# Fitting an antibody Fv to an ADP-ribosyltransferase family protein

## The starting design and its footprint

The starting design is an antibody Fv of 223 residues, set against a HYD1 signature containing ADP-ribosyltransferase family protein from Gammaproteobacteria.

Starting design: VH: QVQLQESGPGLVKPSETLSLTCTVSGFSISNYNLHWVRQAPGKGLEWLGVIYKSGTTHYNTPFTSRLTISVDTSKNQFSLKLSSVTAADTAVYYCARSLNSAFDHWGQGTLVTVSS VL: EIVLTQSPDFQSVTPKEKVTITCRASQSVGFSLHWYQQKPDQSPKLLIKHADELVSGIPSRFSGSGSGTDFTLTINSLEAEDAATYYCQQHYNGIATFGQGTKLEIK

Target, possibly one domain of the full protein: MVTVYHYTDQGGYNGISSQKPYKFKASSPIKGHPKGIYVTTKSPEELAKTPNGFKKLGLTSTKSTHFFEFQIDDSLLKPIRGDRGEFIRYIEGDLDLDRNNVSRHGKTPKCGGK

Computed backbone of the complex, before any changes:
């Protein structure tokens, strides 16, 4: 089991957080990469403290306003190619998570600068 | 068998630091989000803050300058420090755990009185 | 800050009656709304999590419903032991909050 983060915009957050179970829809947010649920091991606090942390993962300020923190079997995490592949993984297909499998979710803290 | 138990001084002088420890058994604190909640005599519940299993803290707005929550995984304990206390900080203090927002287990509570 | 407003503040109830307590959130909390029972000199006890999930060991006369901003705790056939103060609580994101409480007494 590994702790991962899914970042989304306000619309995605509202859609997922209003459902029970949480329903994540597979997408292709990174050009040339498979459809899936895209996650990272980088917490919102880590990214907010890192210069251009969100941008380095391809997360714009309008597309990463919210997050979900949850545990997943690391065998379900698939790698991606390219510069972002060190920290980004995807889960194949749609994902339904029981609320008891999510540890927290909420607003991404604003970047503290630099 | 899940247990949380608050401990610390029951009396604290104004302007000093209130310090409490929550000792847990039946689970590892590294797997849960850990909270402090208080209740002034005859009043409702007030959430103070959380330390997430990631180590990140989040404090209720009135307490951001005075509150510190920390964890000691080797002792299976987490703690609260509240600086510059006044009589308004007199309350029963509870520790609690959560996964995803629900506080499923609570300590028994400990009364802390702030008095000259 | 998400404010939770419970209604009523106080209710005196006859045993065997159905009791309904409401909780309104100032903004949507999805299903991240939970209900607690607190008896005098005791810590709170979780009854209902995620709006409508009954916690193991809690009597089936307790139920919850709602999502978003409007939530209800129902006690289907009140028993004497249910005299307590009831709180709703959210931790949807950021800062957690509790409702002001609803005190139930038995007639």
């Amino acid at each position: 089991m590994v702790t991962v983060y899914h970042y989304t915009d306000q619309g995605g957050y509202n859609g997922i957080s209003s459902q029970k179970p949480y329903k994540f829809k597979a997408s292709s947010p990174i050009k040339g990469h498979p459809k899936g649920i895209y996650v990272t091991t980088k917490s919102p606090e880590e990214l907010a403290k890192t210069p251009n942390g969100f941008k380095k993962l391809g997360l714009t300020s309008t597309k990463s306003t919210h997050f979900f923190e949850f545990q997943i079997d690391d065998s379900l995490l698939k790698p991606i190619r390219g510069d972002r592949g060190e920290f980004i993984r995807y889960i194949e297909g749609d994902l339904d998570l029981d609320r008891n499998n999510v540890s927290r979710h909420g607003k991404t803290p604003k970047c503290g600068g630099k | 068998q899940v247990q949380l138990q608050e401990s610390g001084p029951g009396l604290v002088k104004p302007s000093e630091t209130l310090s409490l420890t929550c000792t847990v058994s039946g689970f590892s604190i590294s797997n849960y989000n850990l909270h402090w909640v208080r209740q002034a005599p005859g009043k409702g519940l007030e959430w103070l803050g959380v330390i997430y299993k990631s180590g990140t803290t989040h404090y209720n707005t009135p307490f951001t300058s005075r509150l510190t929550i920390s964890v000691d995984t080797s002792k299976n304990q987490f703690s609260l420090k509240l600086s510059s206390v006044t009589a308004a900080d007199t309350a029963v203090y509870y520790c609690a755990r959560s996964l995803n927002s629900a506080f499923d287990h609570w300590g028994q509570g400990t009364l802390v009185t702030v008095s000259s | 800050e998400i404010v939770l407003t419970q209604s009523p503040d106080f209710q005196s109830v006859t045993p065997k009656e159905k009791v309904t307590i409401t909780c309104r959130a100032s903004q949507s909390v999805g299903f991240s709304l939970h209900w607690y029972q607190q008896k005098p000199d005791q810590s709170p006890k979780l009854l209902i999590k995620h709006a409508d999930e009954l916690v193991s060991g809690i009597p089936s006369r307790f139920s919850g419903s709602g999502s978003g901003t409007d939530f209800t705790l129902t006690i289907n056939s009140l028993e004497a032991e249910d005299a307590a103060t009831y709180y709703c609580q959210q931790h949807y994101n950021g800062i957690a909050t509790f409702g002001q409480g609803t005190k139930l007494e038995i007639k």

Positions count from 1 along each sequence shown, not by Kabat or IMGT. Binder residues are marked heavy or light, which matters because both the heavy chain and the target have an Asn100.

At the center of the interface, heavy Asn100 of CDR-H3 meets the target's Arg99 to Ser103 stretch, where a helix gives way to a strand. Heavy Asn33, Tyr52 and Lys53 meet that strand at Ser103 and Arg104, and CDR-L3 takes over at His105 and Gly106. CDR-L1 and CDR-L2 gather around two basic target residues, Lys20 and Arg99.

All structures here are predicted, and designs are ranked by a computational score, not by experiment. Each variant is made from the best design so far and compared with it.

## The central pocket and its light-chain flanks

Trial 1 changed heavy Asn100 to glutamine and light Tyr92, in CDR-L3, to asparagine, and ranked far worse. Heavy Asn100 had hydrogen bonded to target Tyr22 and the backbone of Arg99, while its own backbone paired with that of Val102 and Ser103. Light Tyr92 had rested on target Tyr13, Ser17 and His105, with hydrogen bonds to the last two. The variant had no confident pose, so its contacts cannot be read. An amide reaching too far, a missing ring, or both could be responsible.

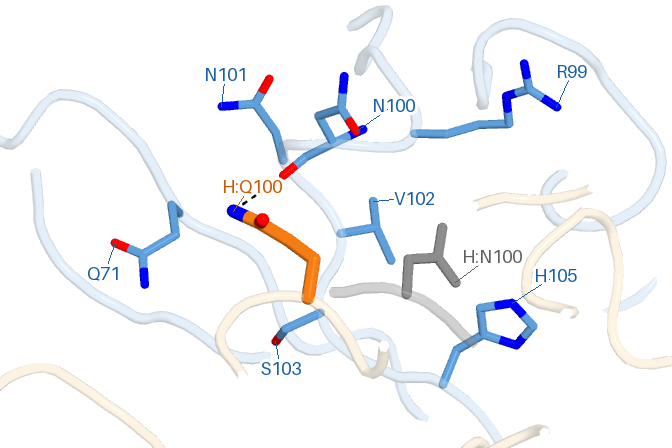
Heavy Asn100 to glutamine; in all close-ups the old side chain is gray, the new one orange and the target's residues blue. Here and below, any dashes link polar atoms that lie close in one sampled model; the description keeps to bonds found in a majority of the models.

Trial 2 changed heavy Lys53, in CDR-H2, to glycine and heavy Asn100 to phenylalanine, and ranked far worse. The lysine had packed on target Ser103. Glycine has no side chain to do so, and phenylalanine brings bulk to a polar site without the amide's hydrogen bonds. Either may explain why no reliable pose emerged.

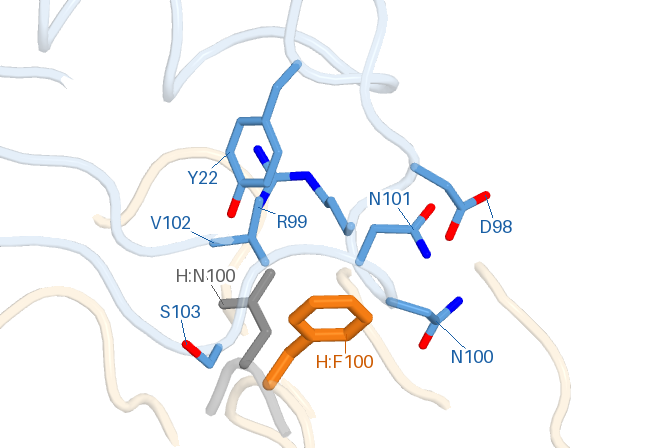
Heavy Asn100 to phenylalanine, with the variant laid onto the earlier design's pose.

Trial 3 replaced light Glu53, in CDR-L2, with threonine and light Tyr92 with tryptophan, and ranked far worse. The glutamate had formed a salt bridge with target Lys20, which neutral threonine cannot make. Tryptophan is larger than tyrosine and lacks the hydroxyl that bonded to target Ser17. The pose was uncertain, and the two effects cannot be separated.

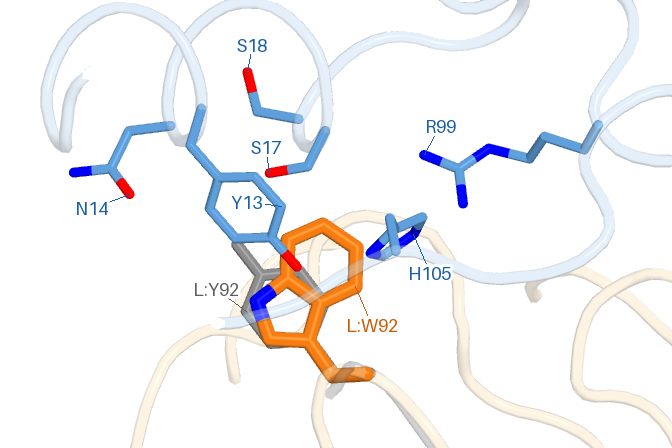
Light Tyr92 to tryptophan, overlaid on the earlier pose.

Trial 4 changed only heavy Asn100, to lysine, and ranked far worse. One edit here was enough to leave no confident pose. Asparagine both donates and accepts hydrogen bonds at short reach. Lysine is probably too long for the pocket, and it would bring positive charge close to target Arg99.

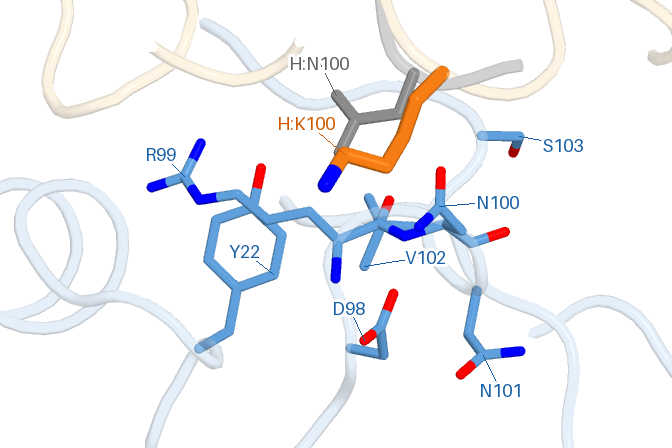
Heavy Asn100 to lysine, overlaid on the earlier pose.

Trial 5 changed light Lys49, a framework residue just before CDR-L2, to histidine, and ranked far worse. The lysine had hydrogen bonded to target Asn100, and the variant could not be placed with confidence. Histidine is shorter, stiffer and mostly uncharged, but one lost hydrogen bond is a thin explanation for so large a fall.

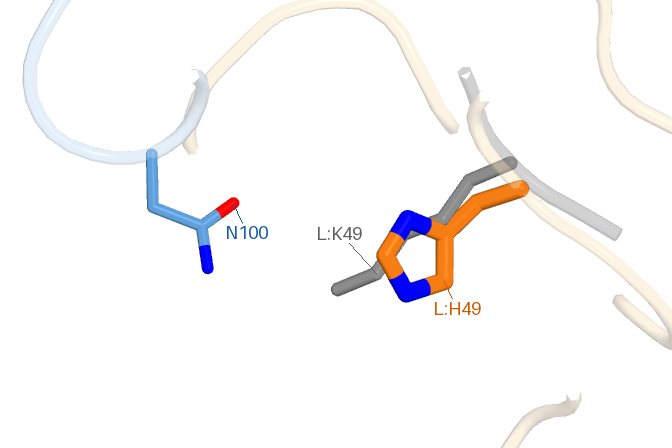
Light Lys49 to histidine, with target Asn100.

Trial 6 changed heavy Asn100 to proline and light Tyr92 to phenylalanine, and ranked far worse. Again there was no dependable pose. Proline lacks a backbone NH and restricts the loop's shape, which plausibly conflicts with pairing against the target's backbone. Phenylalanine gives up the hydroxyl used at target Ser17, although its separate cost is unknown.

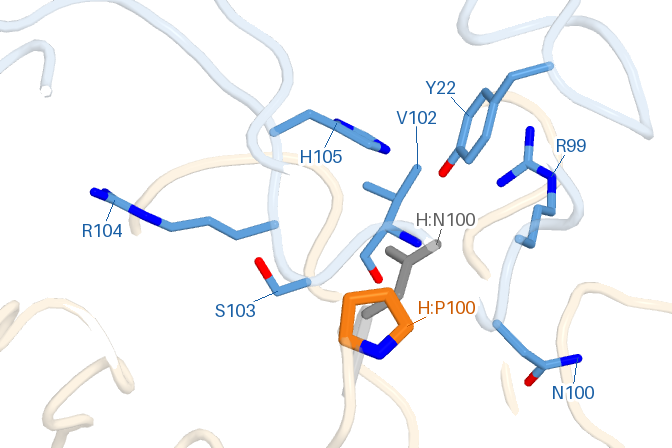
Heavy Asn100 to proline, overlaid on the earlier pose.

## Along the target strand and around Lys20

Trial 7 changed light Asn93, in CDR-L3, to aspartate, and ranked better, becoming the running best. The asparagine had packed only on target Gly106. Aspartate kept that contact, packed on Lys107 as well and hydrogen bonded to its backbone. A negative charge of nearly the same shape probably suits this basic strand, though no salt bridge appeared. Elsewhere, heavy Asn100 lost its backbone pairing with target Val102, and light Lys49 lost its bond to target Asn100, so that bond is evidently not required for a good rank.

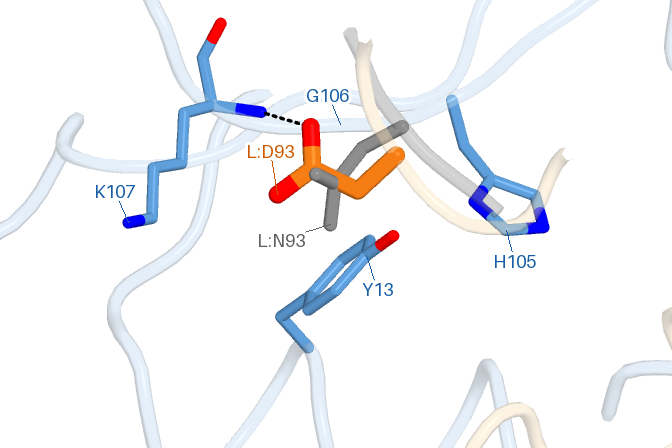
Light Asn93 to aspartate, with target Tyr13, His105, Gly106 and Lys107.

Trial 8 changed heavy Tyr52, in CDR-H2, to arginine, and ranked far worse. The tyrosine had lain against target Arg104, and aromatic rings make good partners for arginine's flat, charged end. Putting a second positive charge there may be why the variant had no confident pose.

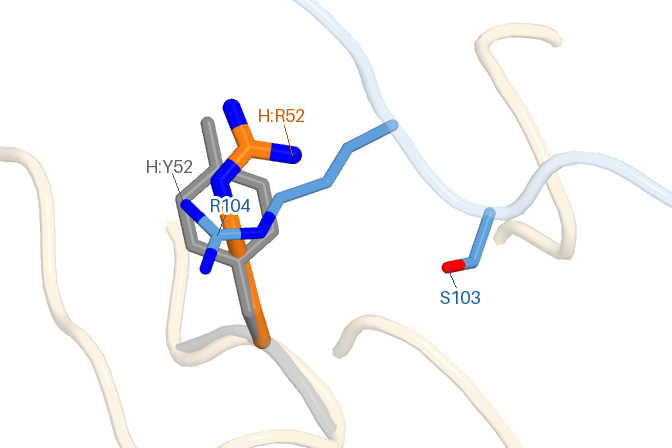
Heavy Tyr52 to arginine, overlaid on the earlier pose beside target Ser103 and Arg104.

Trial 9 changed light Glu53 to tryptophan, and ranked far worse. Together with light Asp52, the glutamate had given target Lys20 two acidic partners. No reliable pose remained after this single edit, which suggests that the site needs the charge, cannot accommodate the large ring, or both.

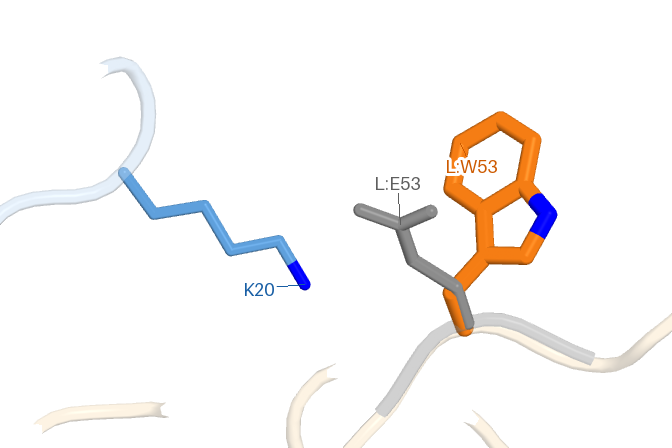
Light Glu53 to tryptophan, overlaid on the earlier pose beside target Lys20.

Trial 10 put glutamine in place of both heavy Ser54, in CDR-H2, and light Glu53, and ranked far worse. The serine had only grazed target Tyr5, Glu69 and Arg104, and the variant's pose was uncertain. Glutamine keeps glutamate's size without its charge, so the result fits a need for the salt bridge to target Lys20. Crowding at heavy position 54 is also possible.

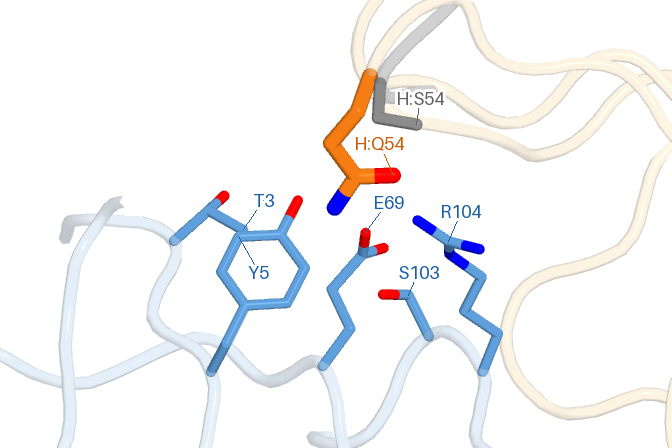
Heavy Ser54 to glutamine, overlaid on the earlier pose.

## The target's helices and the CDR-H2 edge

Trial 11 changed heavy Leu99, in CDR-H3, to histidine and light His50, in CDR-L2, to tyrosine, and ranked better, becoming the running best. The leucine had barely touched the target, whereas histidine packed on target Asn100. Light Tyr50 kept its predecessor's backbone hydrogen bond to target Lys20 and packing on Arg99, and added packing on Lys20 and a hydrogen bond to target Asn100. The longer ring seems to span these residues well, but this pair alone cannot assign credit.

Other contacts shifted too. Heavy Asn100 traded packing on target Val102 for a hydrogen bond to its backbone, heavy Thr56 reached target Arg104, and light Phe31 stopped packing on target Arg99.

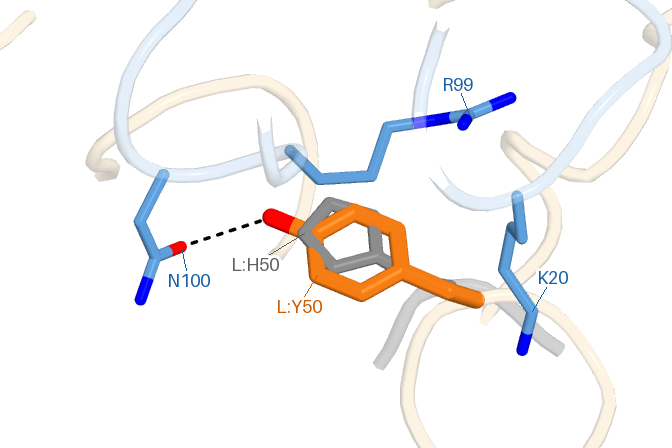
Light His50 to tyrosine, with target Lys20, Arg99 and Asn100.

Trial 12 changed light Phe31, in CDR-L1, to threonine and light Tyr92 to histidine, and ranked about the same, leaving the best unchanged. Phenylalanine had covered target Ser18, Gln19 and Lys20. Threonine kept only Lys20 but added a hydrogen bond to target Arg99. Histidine lost target Ser17 while packing on Tyr13 and His105 and bonding to both through its backbone. Gains may have offset losses, and the Ser17 bond was dispensable in this combination.

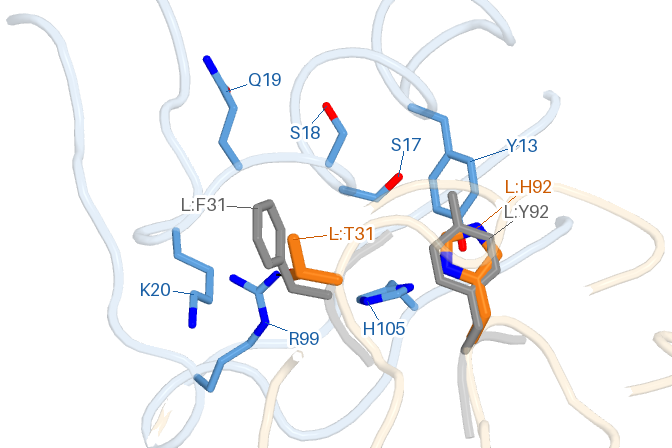
Light Tyr92 to histidine and light Phe31 to threonine, with nearby target residues.

Trial 13 changed heavy Lys53 to arginine and light Lys49 to glycine, and ranked far worse. Heavy Lys53 had hydrogen bonded to target Gln71 and packed on Ser103, while light Lys49 had no steady target contact. The variant lacked a confident pose. Arginine's broader tip may fit poorly, or light Lys49 may support the neighboring loops, which would also fit trial 5.

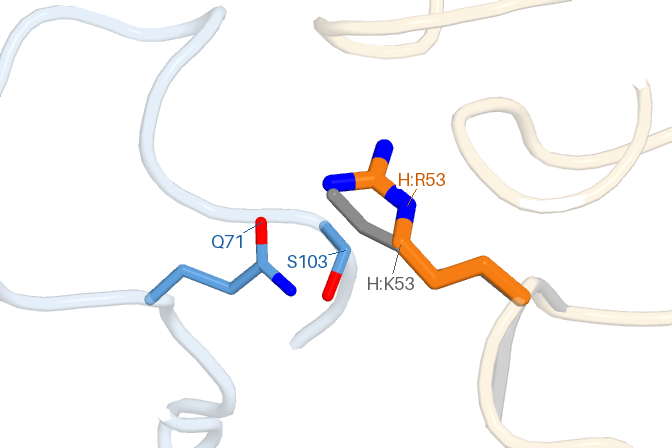
Heavy Lys53 to arginine, overlaid on the earlier pose beside target Gln71 and Ser103.

Trial 14 changed heavy Thr56, in CDR-H2, to tyrosine and returned light Tyr50 to histidine, and ranked worse. Heavy Tyr56 stayed on target Glu45 but exchanged Arg104 for Pro109. Light His50 gave up the packing on target Lys20 and the hydrogen bond to target Asn100. Heavy Ser54 and His99 gained hydrogen bonds, while heavy Asn100 lost its bond to target Val102 and heavy Lys53 left target Ser103. The losses apparently outweighed the gains.

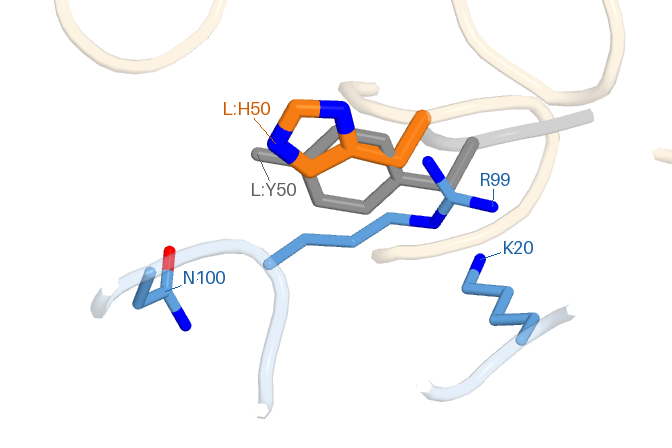
Light Tyr50 to histidine in trial 14, with target Lys20, Arg99 and Asn100.

Trial 15 changed light Phe31 to arginine and its CDR-L1 neighbor Ser32 to tyrosine, and ranked far worse. The phenylalanine had covered target Ser18 to Lys20, and the serine had just brushed target Arg99 and His105. With no reliable new pose, two explanations remain plausible: arginine adds positive charge to an already basic patch, and tyrosine may overfill the serine's space.

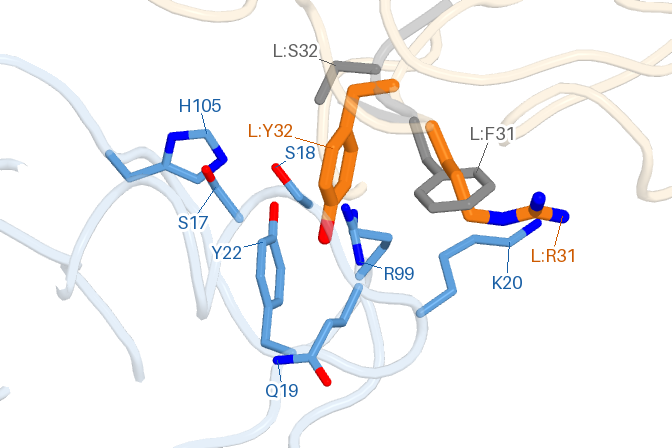
Light Phe31 to arginine and light Ser32 to tyrosine, overlaid on the earlier pose.

Trial 16 returned light Tyr50 to histidine on its own, and ranked far worse. The packing on target Lys20 and the bond to target Asn100 disappeared again. Heavy Asn33, Lys53 and Thr56 also lost contacts with target Ser103 or Arg104, and new interactions, including a salt bridge from heavy Lys53 to target Glu69, did not rescue the rank. This isolates the value of tyrosine, which may help seat the whole Fv. The milder fall in trial 14 suggests that heavy Tyr56 partly cushioned its absence.

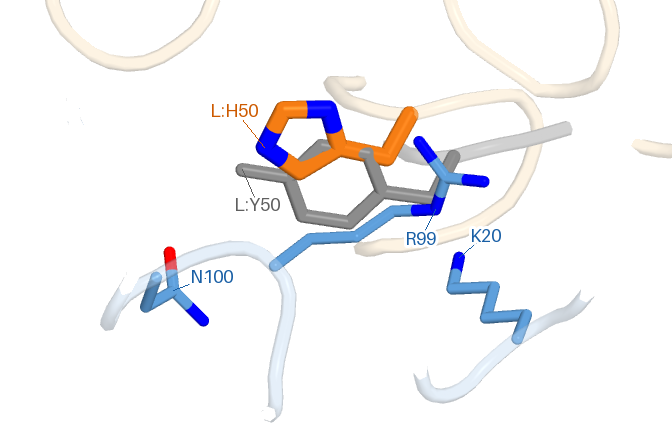
Light Tyr50 to histidine in trial 16, with target Lys20, Arg99 and Asn100.

## The heavy-chain loops at target Glu45 and Arg99 to Ser103

Trial 17 changed heavy Thr56 to alanine and returned heavy His99 to leucine, and ranked better, becoming the running best. Alanine still packed on target Glu45 but no longer on Arg104, and leucine packed on target Asn100 just as histidine had. These contacts do not explain the rise, and neither edit can be credited alone. The result does show that a high rank does not require heavy His99.

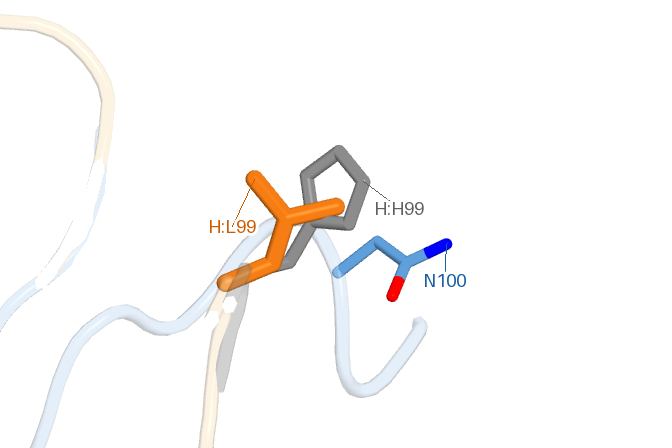
Heavy His99 to leucine, with target Asn100.

Trial 18 changed heavy Asn100 to serine, and ranked worse. Serine kept the hydrogen bonds to the backbone of target Arg99 and Val102, but lost the bond to Tyr22 and the packing on Arg99. Light Tyr92 also lost a backbone hydrogen bond to target Tyr13. A small polar residue seems to fit this pocket without reaching all of asparagine's partners, which would explain a gentler fall than with lysine.

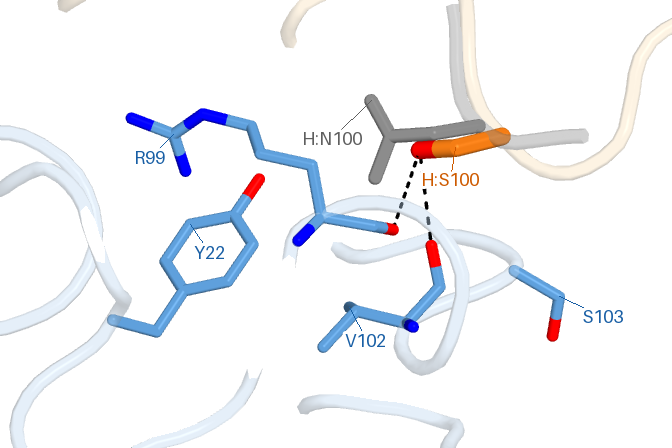
Heavy Asn100 to serine, with target Tyr22, Arg99, Val102 and Ser103.

## The whole interface

The overall best is the design from trial 17, which ranked far better than the start and has a confidently predicted interface. It differs from the start at heavy Ala56, light Tyr50 and light Asp93.

Final design: VH: QVQLQESGPGLVKPSETLSLTCTVSGFSISNYNLHWVRQAPGKGLEWLGVIYKSGATHYNTPFTSRLTISVDTSKNQFSLKLSSVTAADTAVYYCARSLNSAFDHWGQGTLVTVSS VL: EIVLTQSPDFQSVTPKEKVTITCRASQSVGFSLHWYQQKPDQSPKLLIKYADELVSGIPSRFSGSGSGTDFTLTINSLEAEDAATYYCQQHYDGIATFGQGTKLEIK

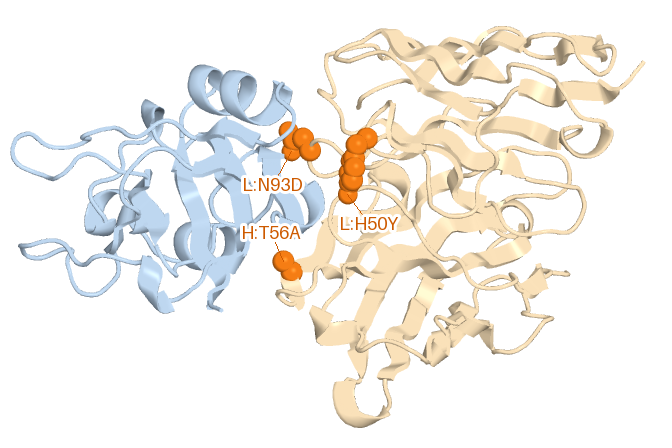
The final complex, with the target pale blue, the binder pale orange and the side chains that differ from the start as orange spheres.

At the center, the predictions favor asparagine at heavy 100, a short amide that reaches both target Tyr22 and the nearby backbone. Around target Lys20 and Arg99 they favor tyrosine at light 50 and glutamate at light 53, beside the untested light Asp52. Along the target strand they favor tyrosine at heavy 52 against Arg104, and aspartate at light 93 beside Lys107. Light Lys49 is worth keeping, even without a steady target contact.

Other preferences rest on paired edits and are less certain. Light 92 packs on target Tyr13 and His105 with either a tyrosine or a histidine ring, and light 31 accepted threonine alongside that histidine. Heavy 99 accommodates leucine or histidine, and alanine suffices at heavy 56.

The predictions disfavor new positive charges facing target Lys20, Arg99 or Arg104, removal of the acid at light 53, and long, bulky or backbone-restricting residues at heavy 100. Overall, they favor meeting this basic surface with acids and aromatic rings arranged around one compact polar anchor.